The target is the nickel-type superoxide dismutase maturation protease of a Candidatus Saccharibacteria bacterium.

Target sequence: MKKMLYIRRVVGKSMWPILDPEQVVLVMRKRRYREEDVVVILHDGKEKIKRIREEHRGRFDMRGDNPARSTDSRHFGLIEKSDIIGKVIWPRV

Starting nanobody, numbered sequentially along the chain: EVQLVESGGGLVQTGDSLRLSCAASGSGFPIEAAAWFRQAPGKQRELVARVEKDGSTDYADFAKVRFTISRDTAKQTVYLQMSSLRPEDTAVYYCAVKIFFSVYWGQGTQVTVSS

Co-folded model of the target and the binder:
Amino acid sequence: MKKMLYIRRVVGKSMWPILDPEQVVLVMRKRRYREEDVVVILHDGKEKIKRIREEHRGRFDMRGDNPARSTDSRHFGLIEKSDIIGKVIWPRV
Amino acid sequence: EVQLVESGGGLVQTGDSLRLSCAASGSGFPIEAAAWFRQAPGKQRELVARVEKDGSTDYADFAKVRFTISRDTAKQTVYLQMSSLRPEDTAVYYCAVKIFFSVYWGQGTQVTVSS
């Protein structure tokens, strides 16, 4: 059975000022993800935190809220749902 | 329940000033930090200005001279004073306020600057 709930610490400034570095977030696995959800993804062997800008045929365009400090779908393209670890459910973002 | 009301946008001429307001209600907790973002059609949303809990501010390069973020803690309201407006400032402006680690977003207010 896959784990449903995770605690994560924010690293880096890709979501600044919405999420600060070192801030703790609660992440929950969902069956569906929507536009504007902040999610943790697995990409290039690393977990990254991004906001879903939009969905294209079951794949997701990921963006950091701080574009100058974010490596996201502008650089690596769309993300499959299977690579989404979960949605940040606390704090509200 | 926290609610945000944004106001102050509209259609103005190049060189005009506007003050945007973002008022929070429904919370017993103070605004700890706030920011304004803007998004022009077809462009990515971008940070305009941020004010921290300690009162310190940070501005995007385009905003440093012409815009001032401030807040009135008694009214739980955040302001963006925009001066010397230019057509390239045309966008939907969004406030975001942080209360007890949670961020609440306004629905956006349109600013249109005609040449």

Every binding verdict here rests on a predicted structure, so structures and outcomes alike are computed rather than measured.

## Step 1: V103R

Problem: Does V103R make this nanobody a better predicted binder?

Solution: No, a worse one. In the starting design, V103 of CDR3 rests against target I18 and forms a backbone-to-backbone hydrogen bond with target R92. The variant cannot be placed reliably on the target. A long, positive side chain probably suits neither the nonpolar I18 nor the positive R92. The starting design remains the parent sequence, on which the next swaps are made.

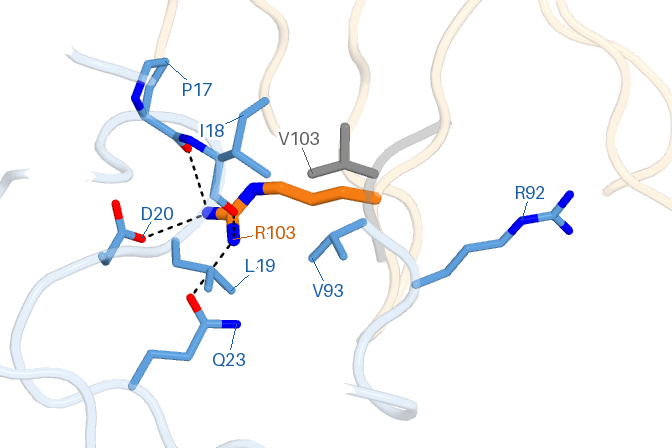
V103R near target I18 and R92, with the old side chain gray, the new one orange and target residues blue. Throughout, dashed lines are the polar contacts of just the one model drawn; the description keeps to bonds found in a majority of the models.

## Step 2: K53S, D58Y, K98R

Problem: Is the K53S, D58Y, K98R variant a gain, a loss or neutral for predicted binding?

Solution: A loss. In the parent's CDR2, K53 has no lasting contact and D58 lies against target W16, while K98 in CDR3 forms a salt bridge with target D20. No dependable complex emerges for the variant, and the loss cannot be assigned to any single swap.

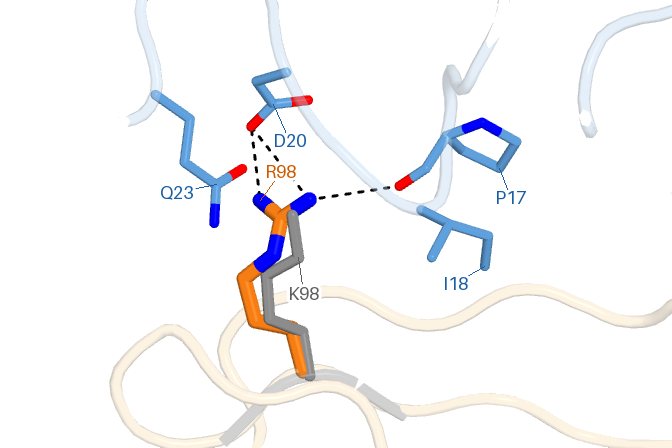
K98R beside target P17, I18, D20 and Q23.

## Step 3: D58S, K98F, F101L

Problem: Relative to the parent sequence, would D58S, K98F and F101L be expected to raise or lower binding?

Solution: Lower it, most likely. The original residues meet target W16, D20 and W90 respectively, and the variant's placement is uncertain. Phenylalanine cannot replace lysine's charge pairing with target D20, which is a plausible cause, though the other swaps may contribute.

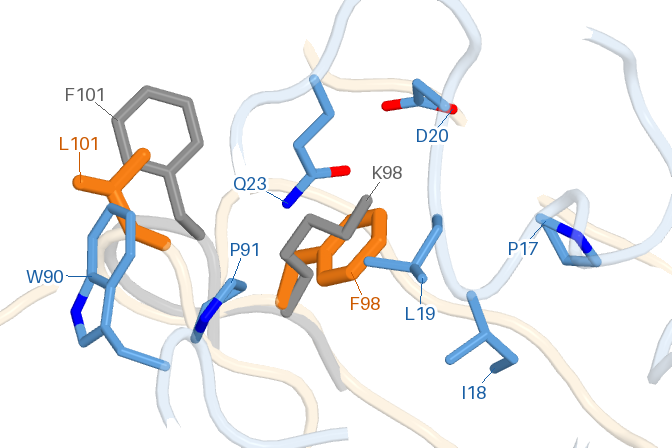
K98F and F101L overlaid on the parent's pose, near target D20 and W90.

## Step 4: K98D

Problem: Is K98D favourable or unfavourable for predicted binding?

Solution: Unfavourable. The binder's lysine pairs with target D20, and aspartate reverses its charge. The model finds no convincing fit, probably because an attraction gives way to repulsion between two carboxylates.

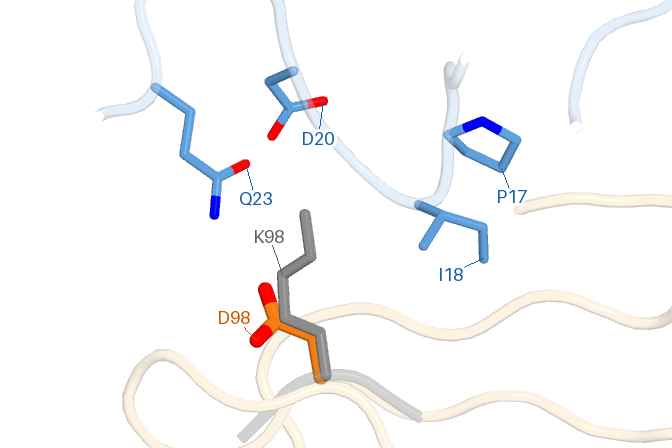
K98D overlaid on the parent's pose, near target D20 and Q23.

## Step 5: R50L

Problem: Does R50L make the nanobody a better binder in the model?

Solution: No, a worse one. R50 in CDR2 lies along target W16 and P17 and forms a second salt bridge to target D20. With leucine, the nanobody has no clear docking position. A branched, uncharged side chain may be a poor match for a spot so close to an acidic residue.

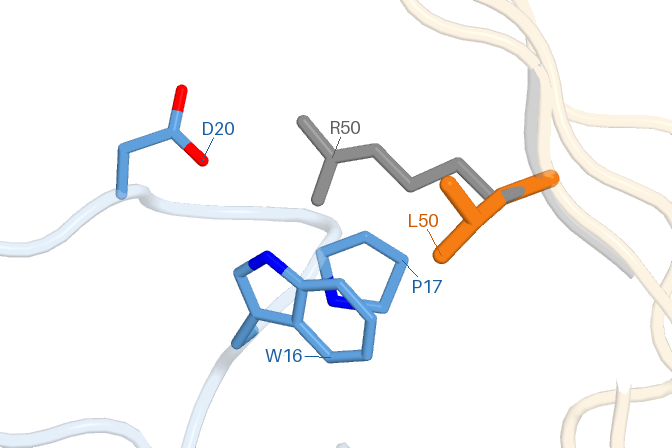
R50L overlaid on the parent's pose, with target W16, P17 and D20.

## Step 6: K98V

Problem: Should K98V be labelled a gain, a loss or neutral for computed binding?

Solution: A loss. Valine cannot form the salt bridge to target D20, and the modelled complex becomes unreliable. Since valine adds no negative charge, repulsion is unlikely to be the whole explanation for step 4. Binder position 98 seems to need reach and positive charge.

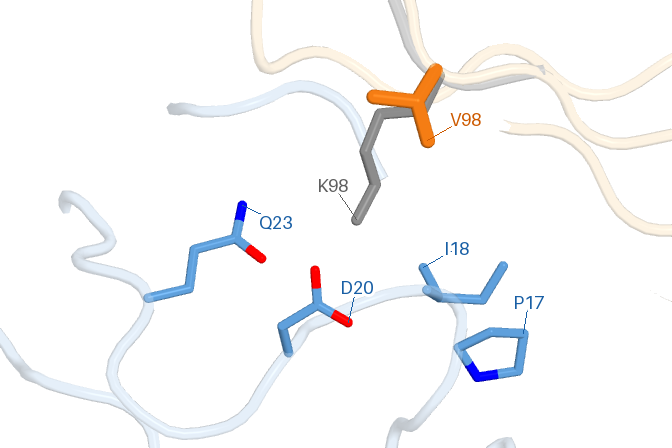
K98V overlaid on the parent's pose, near target I18, D20 and Q23.

## Step 7: Y104I

Problem: Would Y104I be expected to raise or lower binding relative to the parent sequence?

Solution: Lower it, most likely. Y104 in CDR3 leans on target R92, whereas the isoleucine variant has no trustworthy placement. An aromatic ring offers arginine a broad, flat surface that a branched aliphatic side chain may be unable to replace.

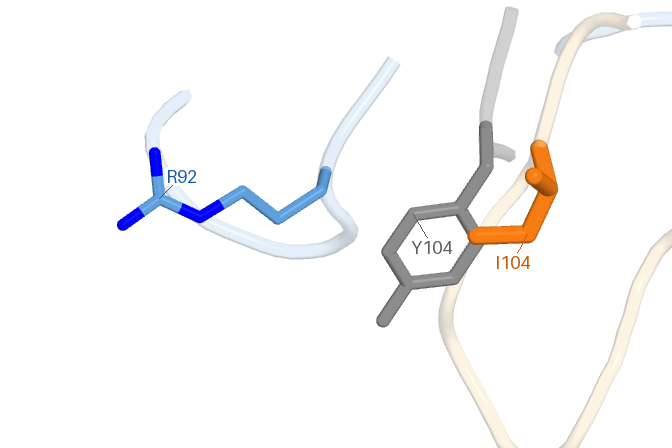
Y104I next to target R92.

## Step 8: A35D

Problem: Is A35D favourable or unfavourable for modelled binding?

Solution: Neither; it looks neutral. A35 in CDR1 only grazes target P17, and aspartate makes fuller contact. The backbone of binder G42 also gains a hydrogen bond to target R53. However, binder R50 loses its salt bridge to target D20, and binder F101 leaves target W90. These changes may offset each other, and the swap is not kept.

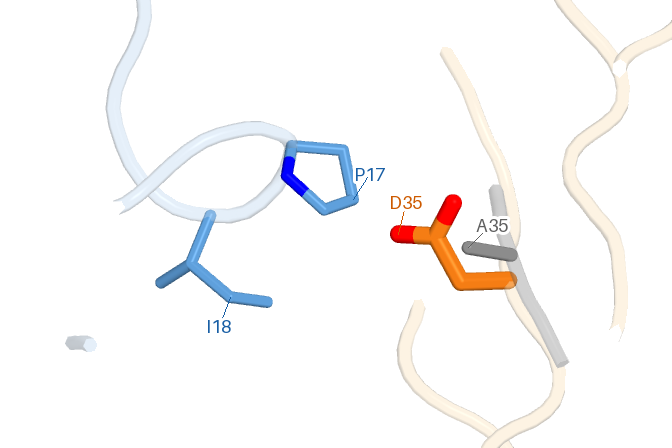
A35D beside target P17 and I18.

## Step 9: F101R, S102G, V103I

Problem: Do F101R, S102G and V103I make a better predicted binder?

Solution: No, a worse one. In the parent's CDR3, F101 touches target W90, S102 and V103 hydrogen-bond to the backbone of target R92, and V103 also meets target I18. The variant's contacts cannot be read with confidence. Added charge near target R92, a lost hydroxyl and extra bulk against target I18 are all possible causes.

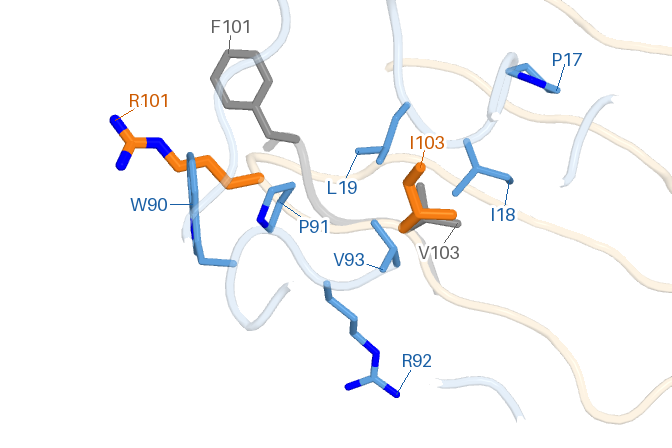
V103I and F101R overlaid on the parent's pose, with target I18, W90 and R92.

## Step 10: D58N, F101L, S102A

Problem: Does the D58N, F101L, S102A variant count as a gain, a loss or neutral for predicted binding?

Solution: Neutral. Binder N58 still meets target W16, and binder L101 still meets target W90, so that contact does not require a ring. Alanine gives up serine's hydrogen bond and only brushes target P91 and R92. The combination is tolerated, but the parent sequence stays unchanged.

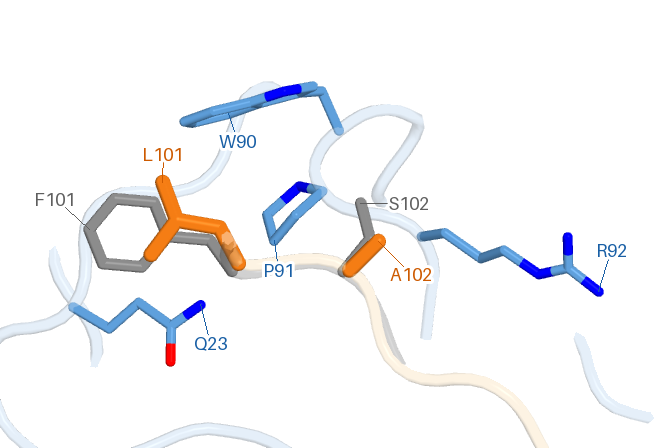
F101L and S102A near target W90, P91 and R92.

## Step 11: A33W, D58Y, F101L

Problem: Compared with the parent sequence, should A33W, D58Y and F101L raise or lower predicted binding?

Solution: Raise it, most likely. A33 in CDR1 has no stable contact, but tryptophan reaches target P17 and I18. Binder Y58 and L101 maintain the contacts with target W16 and W90. Elsewhere, the backbone of binder G42 gains a hydrogen bond to target R53, binder Q44 leaves target P67, and binder R50 loses its salt bridge to target D20.

Covering more of the nonpolar target loop with tryptophan is a reasonable explanation, although no variant isolates it. All three swaps enter the new parent sequence.

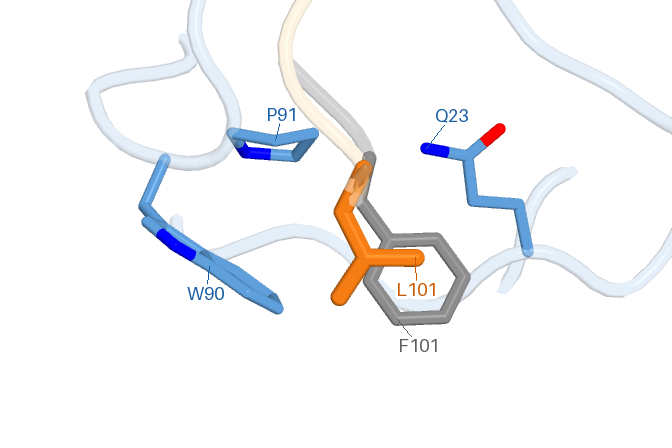
F101L with target Q23, W90 and P91.

## Step 12: K98T, S102E, V103M

Problem: Are K98T, S102E and V103M together favourable or unfavourable for predicted binding?

Solution: Strongly unfavourable. The parent's residues hold target D20, R92 and I18, and the variant settles into no reliable arrangement. Threonine cannot form the salt bridge to target D20, which echoes steps 4 and 6. The longer side chains at binder positions 102 and 103 may also disturb the pairing with the backbone of target R92.

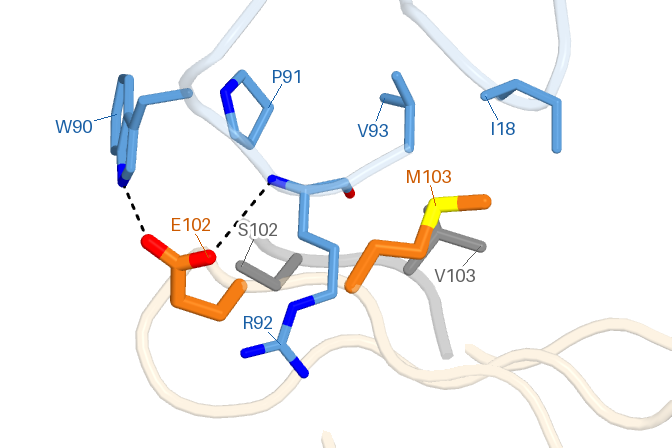
S102E and V103M near target I18, P91 and R92.

## Step 13: Y58L, V103I, Y104F

Problem: Do Y58L, V103I and Y104F improve the nanobody's computed binding?

Solution: No, they make it far worse. The parent's residues touch target W16, I18 and R92 respectively, and the variant cannot be docked with any certainty. The swaps look mild, removing a ring, adding a carbon and removing a hydroxyl. The contacts do not reveal which matters.

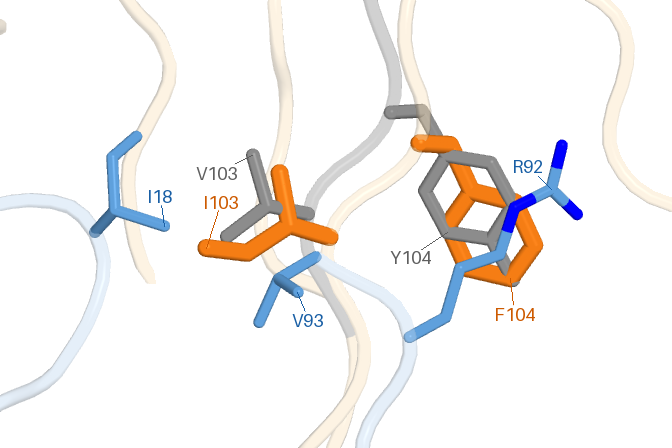
V103I and Y104F with target I18, R92 and V93.

## Step 14: R50K

Problem: Is R50K a gain, a loss or neutral for modelled binding?

Solution: A gain. In this parent, binder R50 touches target W16 and P17 but no longer pairs with target D20. Lysine keeps only the P17 contact, while binder Q44 returns to target P67. The contacts do not clearly explain the gain. Perhaps a slimmer side chain fits better while retaining the charge that leucine lacks. R50K joins the parent sequence.

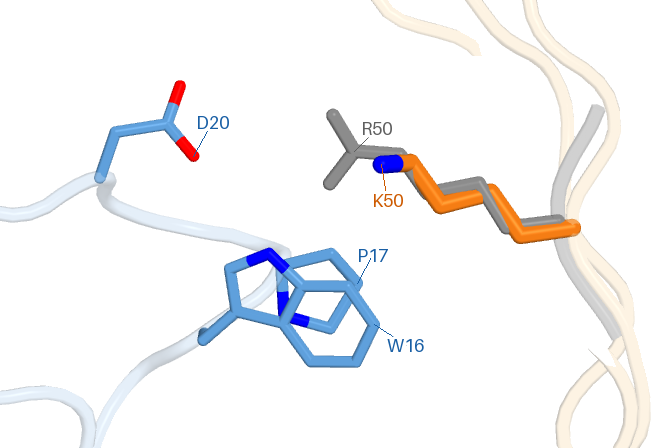
R50K beside target W16, P17 and D20.

## Step 15: V103E

Problem: Relative to the parent sequence, would V103E be expected to raise or lower binding?

Solution: Lower it sharply, most likely. Binder V103 sits against target I18 while its backbone bonds to target R92, and glutamate leaves no credible complex. With arginine also losing in step 1, charges of both signs fare badly here, suggesting a need for a compact, nonpolar side chain.

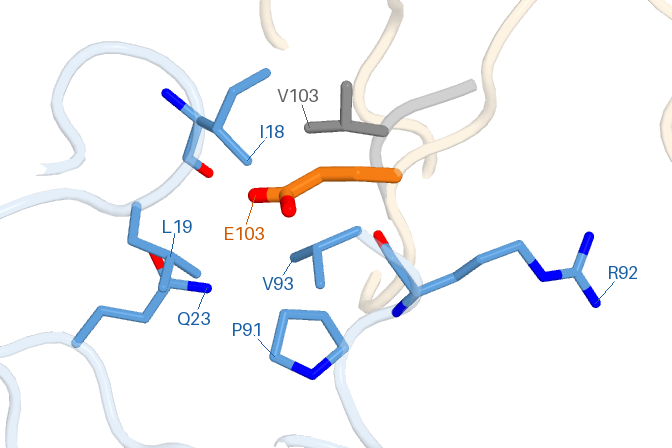
V103E near target I18, R92 and V93.

## Step 16: Y58F

Problem: Is Y58F favourable or unfavourable for computed binding?

Solution: Neither; it looks neutral. Phenylalanine lies against target W16 as tyrosine does, and binder L101 picks up a contact with target P91. The tyrosine hydroxyl appears to add little. The parent sequence keeps Y58.

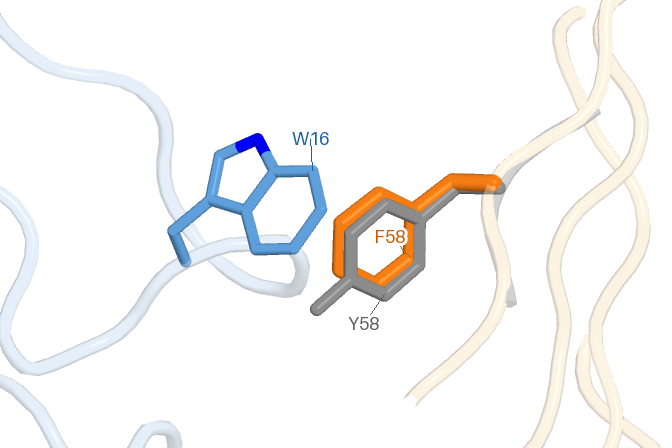
Y58F next to target W16.

## Step 17: K98R

Problem: Does K98R alone make this nanobody a better predicted binder?

Solution: Yes, it does. Arginine preserves the salt bridge to target D20, while binder Q44 loses its contact with target P67. Arginine's forked, charged tip may meet the carboxylate with better geometry, though the contacts alone do not establish this. The same swap belongs to the losing trio in step 2, so its companions or the earlier parent probably account for that result. K98R is carried forward.

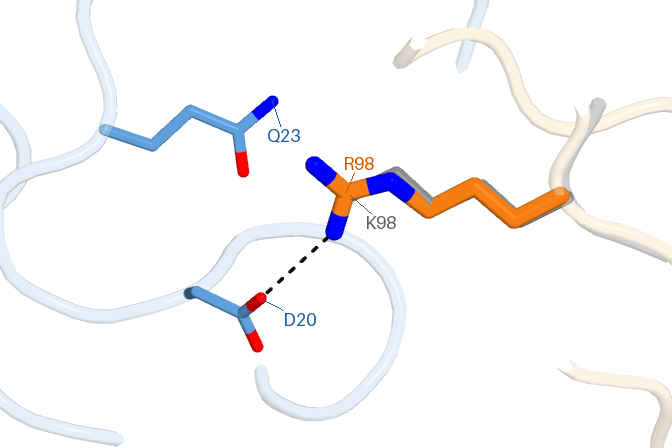
K98R with target D20 and Q23.

## Step 18: Y58T

Problem: Should Y58T be labelled a gain, a loss or neutral for predicted binding?

Solution: Neutral. Threonine still reaches target W16. Binder K50 now touches that residue too, while binder L47 loses contact with target P17. An aromatic ring seems dispensable at binder position 58, but the swap brings no advantage and is not kept.

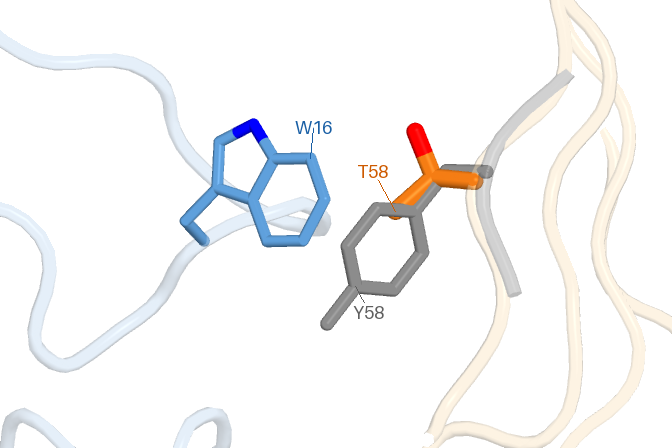
Y58T next to target W16.

## Step 19: K50R, Y58F, S102G

Problem: Would K50R, Y58F and S102G be expected to raise or lower binding compared with the parent sequence?

Solution: Lower it by a wide margin, most likely. Binder R50 adds contact with target W16, a hydrogen bond to the backbone of target P17 and a salt bridge to target D20. Binder F58 stays on W16, while G102 loses serine's hydrogen bond and only skims target P91 and R92.

Elsewhere, binder R98, F100 and L101 gain contacts with target Q23, W90 and R92 respectively. Binder W33 leaves target P17, binder Q44 leaves target R63, and binder R45 loses its salt bridge to target E36. New contacts evidently do not guarantee a better prediction. Since Y58F alone is neutral in step 16, suspicion falls on reversing step 14 and on loosening CDR3 with glycine. None of these swaps is kept.

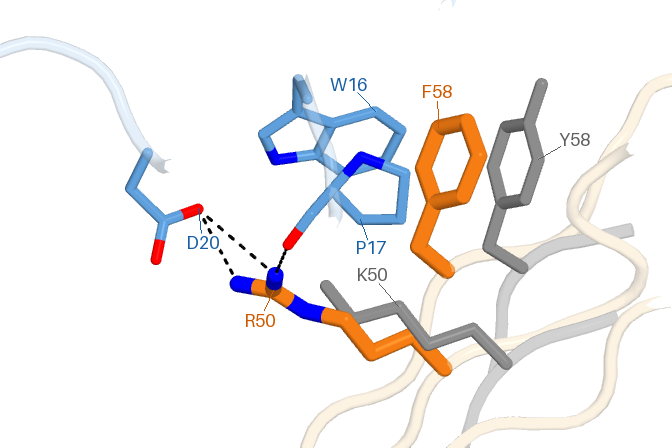
K50R and Y58F with target W16, P17 and D20.

## The resulting design

The best design is the one from step 17, carrying A33W, R50K, D58Y, K98R and F101L. It is predicted to bind far better than the start, and its interface is modelled with confidence.

Final sequence: EVQLVESGGGLVQTGDSLRLSCAASGSGFPIEWAAWFRQAPGKQRELVAKVEKDGSTYYADFAKVRFTISRDTAKQTVYLQMSSLRPEDTAVYYCAVRIFLSVYWGQGTQVTVSS

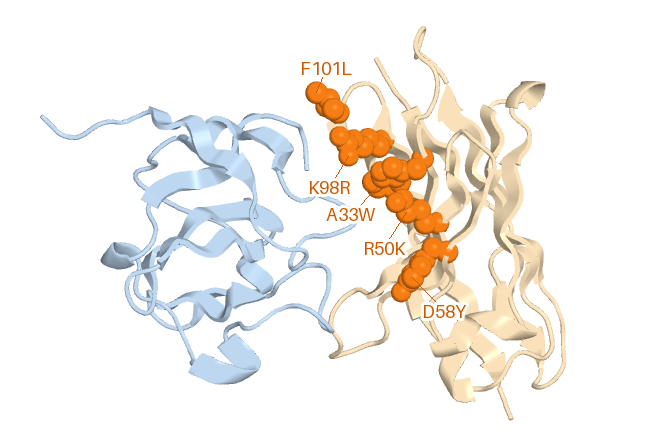
The whole final complex, with the target pale blue, the binder pale orange and side chains that differ from the start as orange spheres.

## What this target wants from a binder

The predictions favour nonpolar cover for the target loop at W16, P17 and I18. Binder W33, F37, L47, V103 and W105 supply it, with W33 arriving as part of a winning trio. Binder position 58 is permissive, as tyrosine, phenylalanine and threonine fare alike.

Target D20 calls for a long, positive side chain at binder position 98, preferably arginine in the final background. Every acidic or uncharged replacement tried there belongs to a losing variant. At binder position 50, lysine is favoured even without a salt bridge, while leucine does worse than arginine.

At the target's C-terminal end, the predictions favour leucine or phenylalanine at binder position 101 against target W90, followed by binder S102, V103 and Y104 along target R92. They argue against charge at 103 and isoleucine at 104. Glycine at 102 and larger nonpolar residues at 103 are also suspect, though tried only in combinations.

The binder's framework adds hydrogen bonds from G42, Q44 and W105 to target R53, G64 and V93 respectively, and a salt bridge from R45 to target E36. No step changes these positions, so their importance is untested, but the best predicted complex uses them all.